Designing a minibinder against a Halobacteriaceae PIN domain-containing protein

How does a binder cover nonpolar side chains that lie right beside charged ones? That is the problem posed by this largely helical site on a PIN domain-containing protein from Halobacteriaceae, where valine, isoleucine and alanine mingle with aspartate, glutamate and arginine.

Target sequence: MVRAVVDANVLFADRSRRDAFHDRASESMDAVDQGDLPLVHVLSQNLMEALASIQKNTTWGRAVETFQYLEDSKNIELVHPTESDQADGQVIFIRERNLELADAVTAAYMNRVGIEYVYSFDDDFDRFDTITRLSTADNPYA

Starting binder, 65 residues: MKKKKRPWSEKQYKLVNLSSSPYLQKEAIEYFEENFGEAKLSKIKLKPPSKESKLFRKMFKRRRR

In silico complex, binder last:
């Protein structure tokens, strides 16, 4: 099974027409909806970050619509890091200057489940030799 | 006074023992001993190396040396 992770900034930019990355994020999420990209995982901390940002920058109603979209999509799986993923992420976090804890837990999750690719506009994941970041609607398995 | 040496908390031992990789466990132990007191080795259960745990060595650029 071919899988990738989608970072919170892609989910946010897709829902924010004024975001500098809106067009690229929308292209990626449209490709997910059309079945042209891998099955995407959204980790619970990235879901929380994205929805909080959407609510803060738009409305609660828009955040609920986004949640319903993510929950209803057959090509999107909402996933939760294990307790071990959290511990591994915390160790990565204390070792990697300026990395956010949520990104460290994401990296630990990806390494455990064997997912190489993350769709993200931030270069924070580029520090990891086991992770390849995609910032466009490219299918690395096509 | 962040550098004041104290005994490790149960949360610190739990963090180390929950880690899936002996390489990450060692990194956490080093960090905690530098910033807190010496670990009670009897409260730590080091994991054996595994295929998955070796991937954590690959995650950091220094392991490529």
């Amino acid at each position: 099974m071919v899988r990738a992770v989608v970072d919170a900034n892609v989910l946010f930019a897709d829902r924010s027409r004024r975001d500098a990355f809106h067009d690229r994020a929308s292209e990626s999420m449209d490709a997910v909806d059309q079945g042209d990209l891998p099955l995407v995982h959204v980790l619970s901390q990235n879901l929380m970050e994205a929805l909080a940002s959407i609510q803060k920058n738009t409305t609660w109603g828009r955040a609920v619509e986004t949640f319903q979209y993510l929950e209803d999509s057959k090509n999107i799986e909402l996933v939760h890091p294990t307790e071990s993923d959290q511990a591994d992420g915390q160790v990565i976090f204390i070792r990697e200057r300026n990395l956010e804890l949520a990104d460290a837990v994401t990296a630990a999750y990806m390494n455990r489940v064997g997912i190489e690719y993350v769709y993200s506009f931030d270069d924070d994941f580029d520090r990891f030799d086991t992770i390849t970041r995609l910032s466009t609607a490219d299918n690395p398995y096509a | 006074m962040k550098k004041k040496k104290r005994p490790w908390s149960e949360k610190q031992y739990k963090l180390v023992n929950l880690s899936s990789s002996p390489y990450l466990q060692k990194e956490a132990i080093e960090y905690f001993e530098e910033n807190f007191g010496e670990a009670k080795l009897s409260k730590i259960k080091l994991k054996p190396p595994s295929k998955e745990s070796k991937l954590f060595r690959k995650m950091f650029k220094r392991r490529r040396r």

All structures and binding effects described here come from calculation rather than experiment. Each variant is made from, and compared with, the best design so far, called the incumbent. Substitutions are always in the binder, and target residues are marked as such.

1. What does K14R+E52Q do, given that K14 in helix 1 only grazes target E83, and E52 in helix 3 hardly reaches target N111? Predicted affinity rises, and this variant becomes the incumbent. R14 forms a salt bridge with target E83, Q52 rests against target R112, and the binder's K58 gains contact with target T130. Arginine's broad charged group may reach the carboxylate more easily than lysine does, but either substitution could supply the gain.

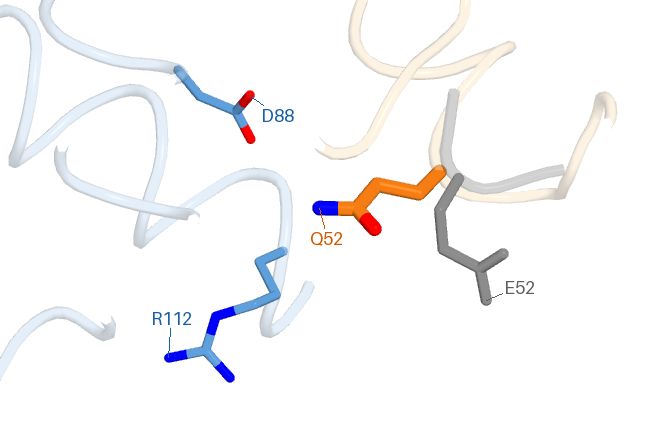
E52Q beside target D88 and R112, with the old side chain in gray, the new one in orange and the target's residues in blue. Here and below, any dashes link polar atoms that lie close in one sampled model; the text follows the consensus of the predictions, so the two can differ.

2. How does R14N+F56N fare, when R14 pairs with target E83 and F56 in helix 3 lies against target D88, A108 and N111? It is predicted to bind worse and is set aside. Neither asparagine keeps a lasting contact, the binder shifts, and its L24 leaves target V91. A short amide probably replaces neither the reach of arginine nor the surface of an aromatic ring, though the two costs cannot be separated.

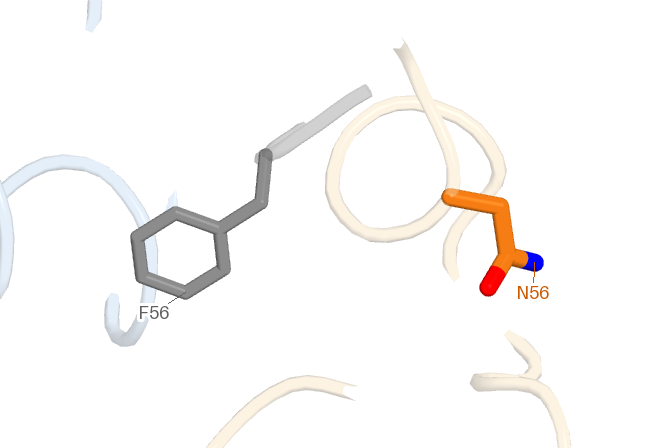
F56N, with the old binder laid onto the new pose and no target residue near enough to draw.

3. What follows from E30K+K58Y, where E30 in helix 2 makes a salt bridge with target R95 and K58 in helix 3 leans on target T130? The pair is expected to reduce affinity, so the incumbent stays. K30 puts a positive charge near target R95, and Y58 merely brushes target D129. The binder's Y31 also loses target R95, and its F56 loses target D88. Charge repulsion is a plausible cause, as is the lost packing.

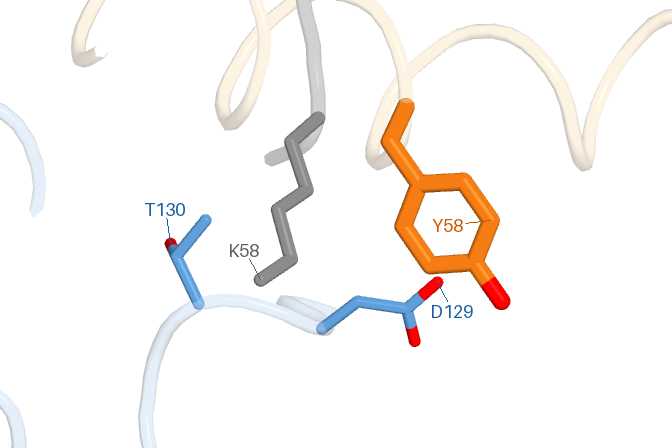
K58Y with target D129 and T130.

4. S19, in the loop after helix 1, hydrogen-bonds to target D88; what is the effect of S19F? Predicted affinity falls sharply, and the variant is dropped. It cannot be placed reliably on the target, so its contacts are unknown. This lone substitution does show that the position matters, probably because phenylalanine offers the carboxylate no hydroxyl and needs much more room than serine.

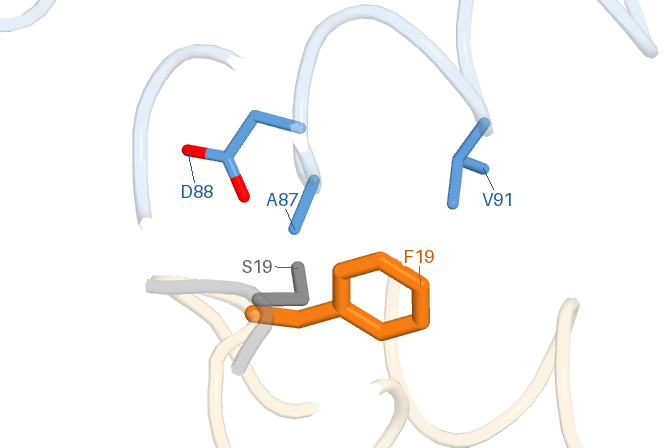
S19F with target A87, D88 and V91.

5. What happens with R62K, at a loop position near the binder's C terminus that has no persistent target contact? Predicted binding is essentially unchanged, and the incumbent keeps R62. Lysine finds no stable partner either, which fits an exchange of one positive side chain for another outside the main interface.

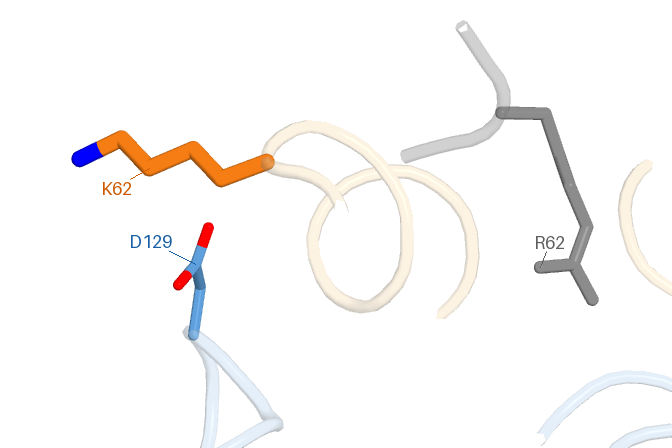
R62K and target D129, with the old binder laid onto the new pose.

6. What comes of F32Y+Q52E, where F32 in helix 2 skims target I94 and Q52 lies against target R112? The variant is far inferior by the score and is discarded. No trustworthy bound arrangement emerges, so contacts cannot explain the result. Glutamate might seem a natural partner for arginine, and the starting design had E52, which casts some suspicion on the new tyrosine hydroxyl. Neither substitution is tested alone, however.

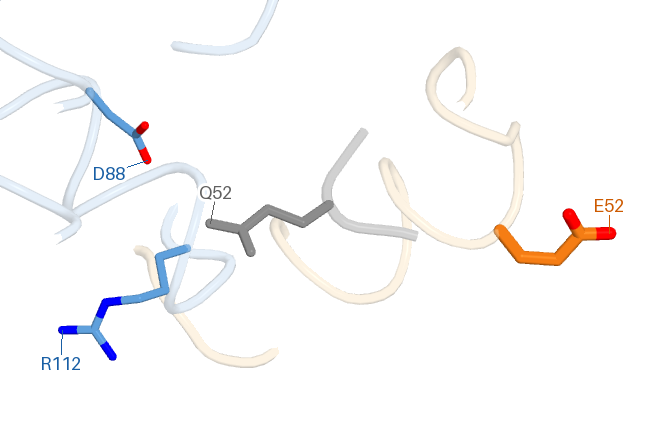
Q52E with target D88 and R112, the variant laid onto the earlier design's pose.

7. L15 in helix 1 covers target A87, Q90 and V91, while E30 pairs with target R95; how does L15Q+E30Q compare? It is predicted to bind much worse, leaving the incumbent in place. The binder's position on the target becomes uncertain. A polar amide is probably a poor cover for alanine and valine, and neutralizing E30 removes a charge pair at the same time.

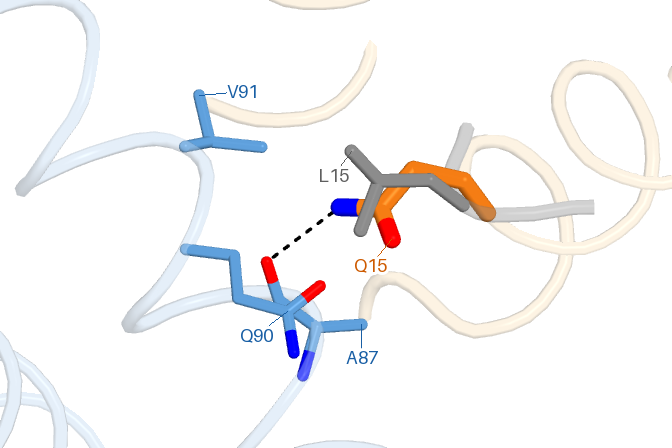
L15Q with target A87, Q90 and V91.

8. What does L24K do at a helix 2 position that touches both target D88 and target V91? It is predicted to impair binding, and L24 is retained. K24 forms a salt bridge with target D88 and hydrogen-bonds to target N111 and the backbone of target A108, but no longer touches target V91. Although some contacts appear elsewhere, the binder's F56 loses target D88 and A108, and its K58 loses target T130. The new polar bonds apparently do not repay the lost packing and the cost of stripping water from lysine.

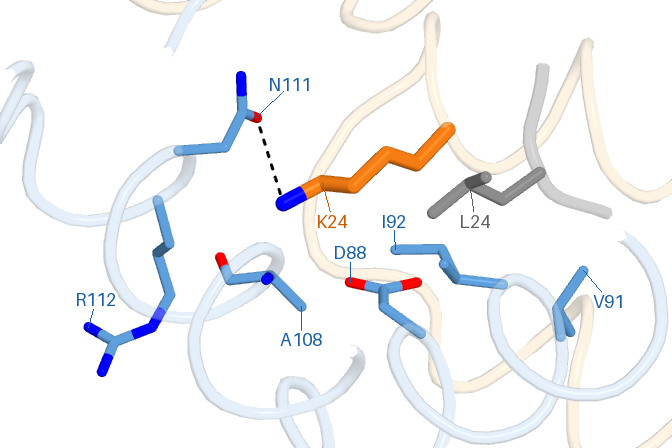
L24K among target D88, V91, I92, A108, N111 and R112.

9. What if L15K+E30K replaces the leucine over target A87, Q90 and V91 and the glutamate paired with target R95? Predicted affinity falls steeply, and neither lysine is kept. With no dependable model of the complex, the reason must be inferred: K15 would bring charge to a largely nonpolar patch, and K30 could repel target R95. The drop exceeds that of variant 3, which also contains E30K, hinting that L15 matters.

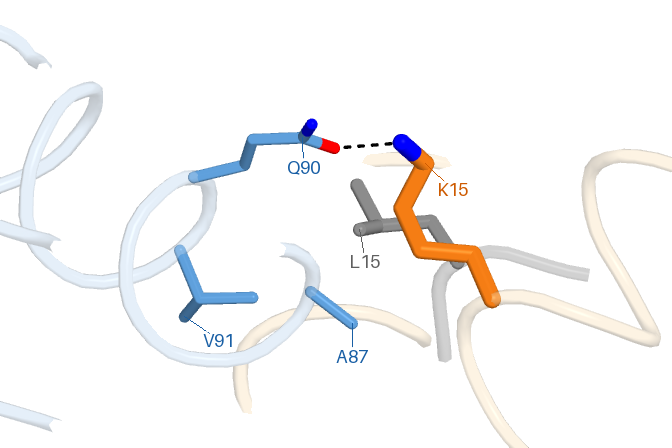
L15K with target A87, Q90 and V91.

10. How does the binder respond to L15F+S19N, which alters the same contact with target A87, Q90 and V91 along with the serine bonded to target D88? The pair is expected to reduce affinity greatly and is not carried forward. Again the binding geometry is unresolved. Phenylalanine is still nonpolar and asparagine can still hydrogen-bond, so size and shape may matter at one or both positions.

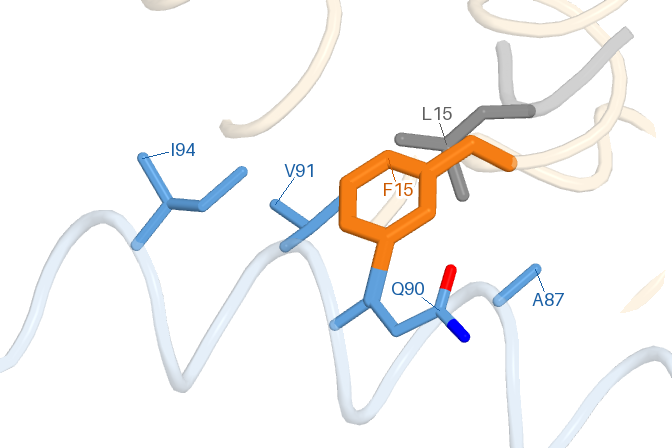
L15F with target A87, Q90, V91 and I94.

11. L18 in helix 1 touches target E83 and makes a backbone hydrogen bond to target S84, while F60 in helix 3 meets target I92 and F128; what does L18V+F60Y bring? The variant is inferior by the score, so the incumbent stands. V18 keeps target E83 but loses the hydrogen bond, and Y60 keeps target I92 while trading target F128 for E96. Branched valine may disturb the helix backbone, or the added hydroxyl may draw the ring toward more polar surroundings.

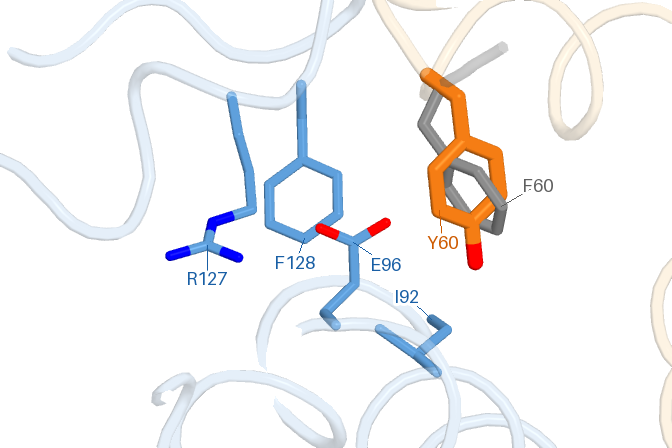
F60Y with target I92, E96, R127 and F128.

12. What is the effect of E27L, where the glutamate in helix 2 forms a salt bridge with target R95? The variant is predicted to bind better and becomes the incumbent. L27 lies along target R95 and makes a backbone hydrogen bond to it. Arginine has a hydrocarbon stem as well as a charged tip, and leucine probably covers that stem with little cost in lost hydration. The binder's E30 remains available to pair with the charge.

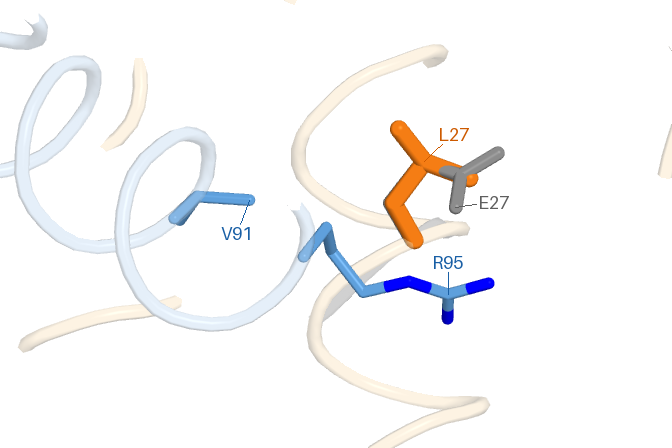
E27L with target V91 and R95.

13. How does L24I+F56V fare, with L24 touching target D88 and V91 and F56 spanning target D88, A108 and N111? Predicted affinity falls, and both substitutions are left behind. I24 keeps leucine's partners, but V56 makes only glancing contact with target N111. The binder also loses the S19 bond to target D88, the L55 contact with target N111 and the M59 contact with target I92. Removing the large ring seems the likelier cause, in line with variant 2, though I24 may contribute.

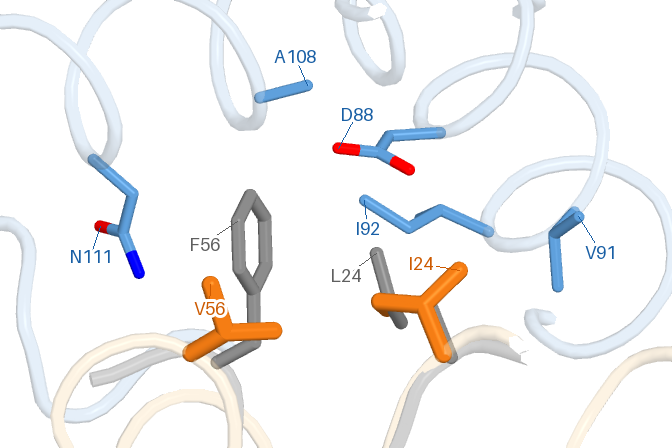
L24I+F56V with target D88, V91, I92, A108 and N111.

14. What about L24M+L27V, which exchanges the leucine on target D88 and V91 and the leucine on target R95? It is predicted to impair binding severely, and both leucines stay. M24 keeps the same partners, whereas V27 touches target V91 in place of R95. The binder's F60 gains target R95, but its Y31 loses that residue, S19 loses target D88 and M59 loses target T130. Nonpolar character alone seems insufficient: valine may be too short, or methionine may unsettle the nearby loop.

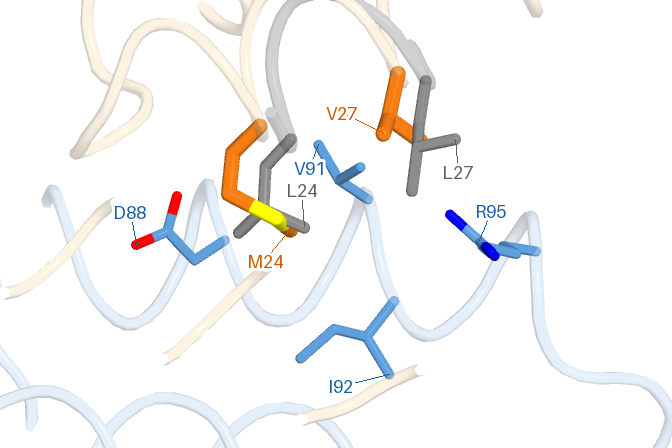
L24M+L27V with target D88, V91, I92 and R95.

15. In helix 3, L55 rests on target N111 and K58 on target T130; what does L55E+K58P do? The variant is far inferior by the score and is not adopted. E55 has no consistent partner, and P58 scarcely reaches target D129 and T130. Contacts rearrange as far away as helix 2, where L24 loses target V91 and L27 loses its backbone bond to target R95. Proline, which lacks a backbone NH, may distort helix 3, but the new charge could also play a part.

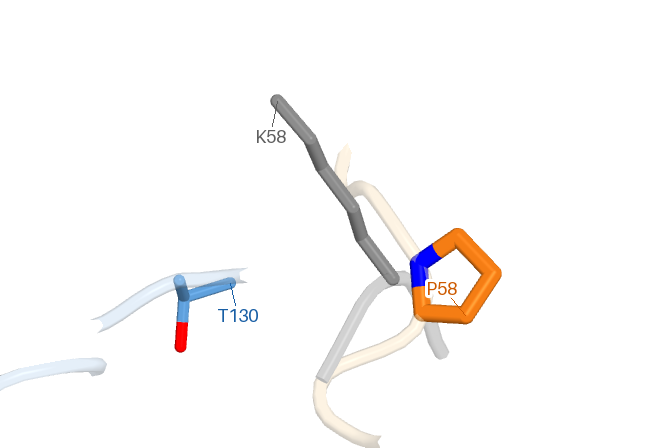
K58P with target T130.

16. What results from S20K+L55S, when the loop residue S20 holds target D88 through backbone and side-chain hydrogen bonds and L55 touches target N111? The variant is predicted to bind much worse, so the incumbent is unchanged. K20 gives up target D88 and lies against target S84, while S55 hydrogen-bonds to target N111. The binder's L18 also loses its backbone bond to target S84. Disruption of the hydrogen bonds in and beside the loop is a likely reason, although the smaller side chain at 55 may add to it.

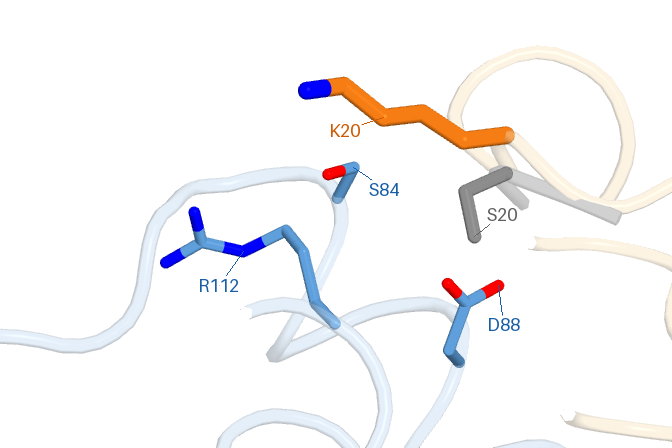
S20K with target S84, D88 and R112.

17. How does S53D+L55Q compare, given that S53 in helix 3 has no regular target partner and L55 sits against target N111? The pair is expected to enhance affinity greatly, and the variant becomes the incumbent. D53 still has no lasting contact, Q55 stays against target N111, and the binder's M59 loses target I92. These contacts do not explain the gain. Glutamine may suit the neighboring amide, or aspartate may stabilize a helix rich in positive charge, but neither can be credited alone.

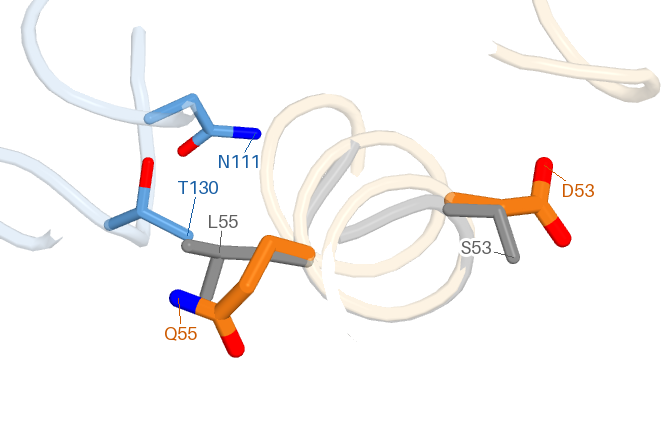
S53D+L55Q with target N111 and T130.

The best design overall is variant 17, which carries K14R+E27L+E52Q+S53D+L55Q. It is predicted to bind far better than the starting design, and its interface is modelled with confidence.

Final sequence: MKKKKRPWSEKQYRLVNLSSSPYLQKLAIEYFEENFGEAKLSKIKLKPPSKQDKQFRKMFKRRRR

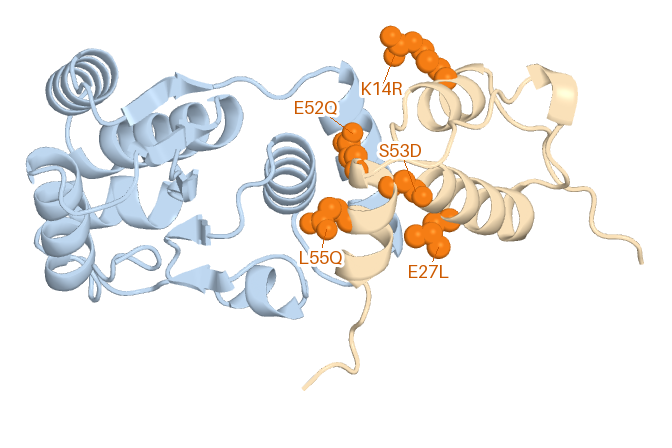
The whole final complex, with the target in pale blue, the binder in pale orange and the side chains that differ from the start as orange spheres.

What does this target want from a binder? The predictions favor small hydrogen-bonding side chains, the binder's S19 and S20, at target D88, surrounded by closely fitted nonpolar ones. They favor leucine at 15 and 24 around target V91, at 18 beside target E83, and at 27 along target R95. In helix 3, the preferred design keeps F56 over target D88, A108 and N111, and F60 against target I92, E96 and F128. The binder's A28, Y31 and M59 also line the interface but are never varied.

Around that core, the predictions favor polar residues: R14 for target E83, Q52 for target R112, K58 for target T130, E30 near target R95, and Q55 for target N111, accompanied by D53. These preferences come from paired substitutions, so they are less certain than those at 19, 24 and 27.

The predictions disfavor bulky residues in the serine loop, lysine in place of the leucines at 15 and 24, positive charge beside target R95, small replacements for F56, and probably proline in helix 3. A salt bridge is not automatically a gain here: at both 24 and 27, leucine is predicted to bind better than a charged residue that forms one.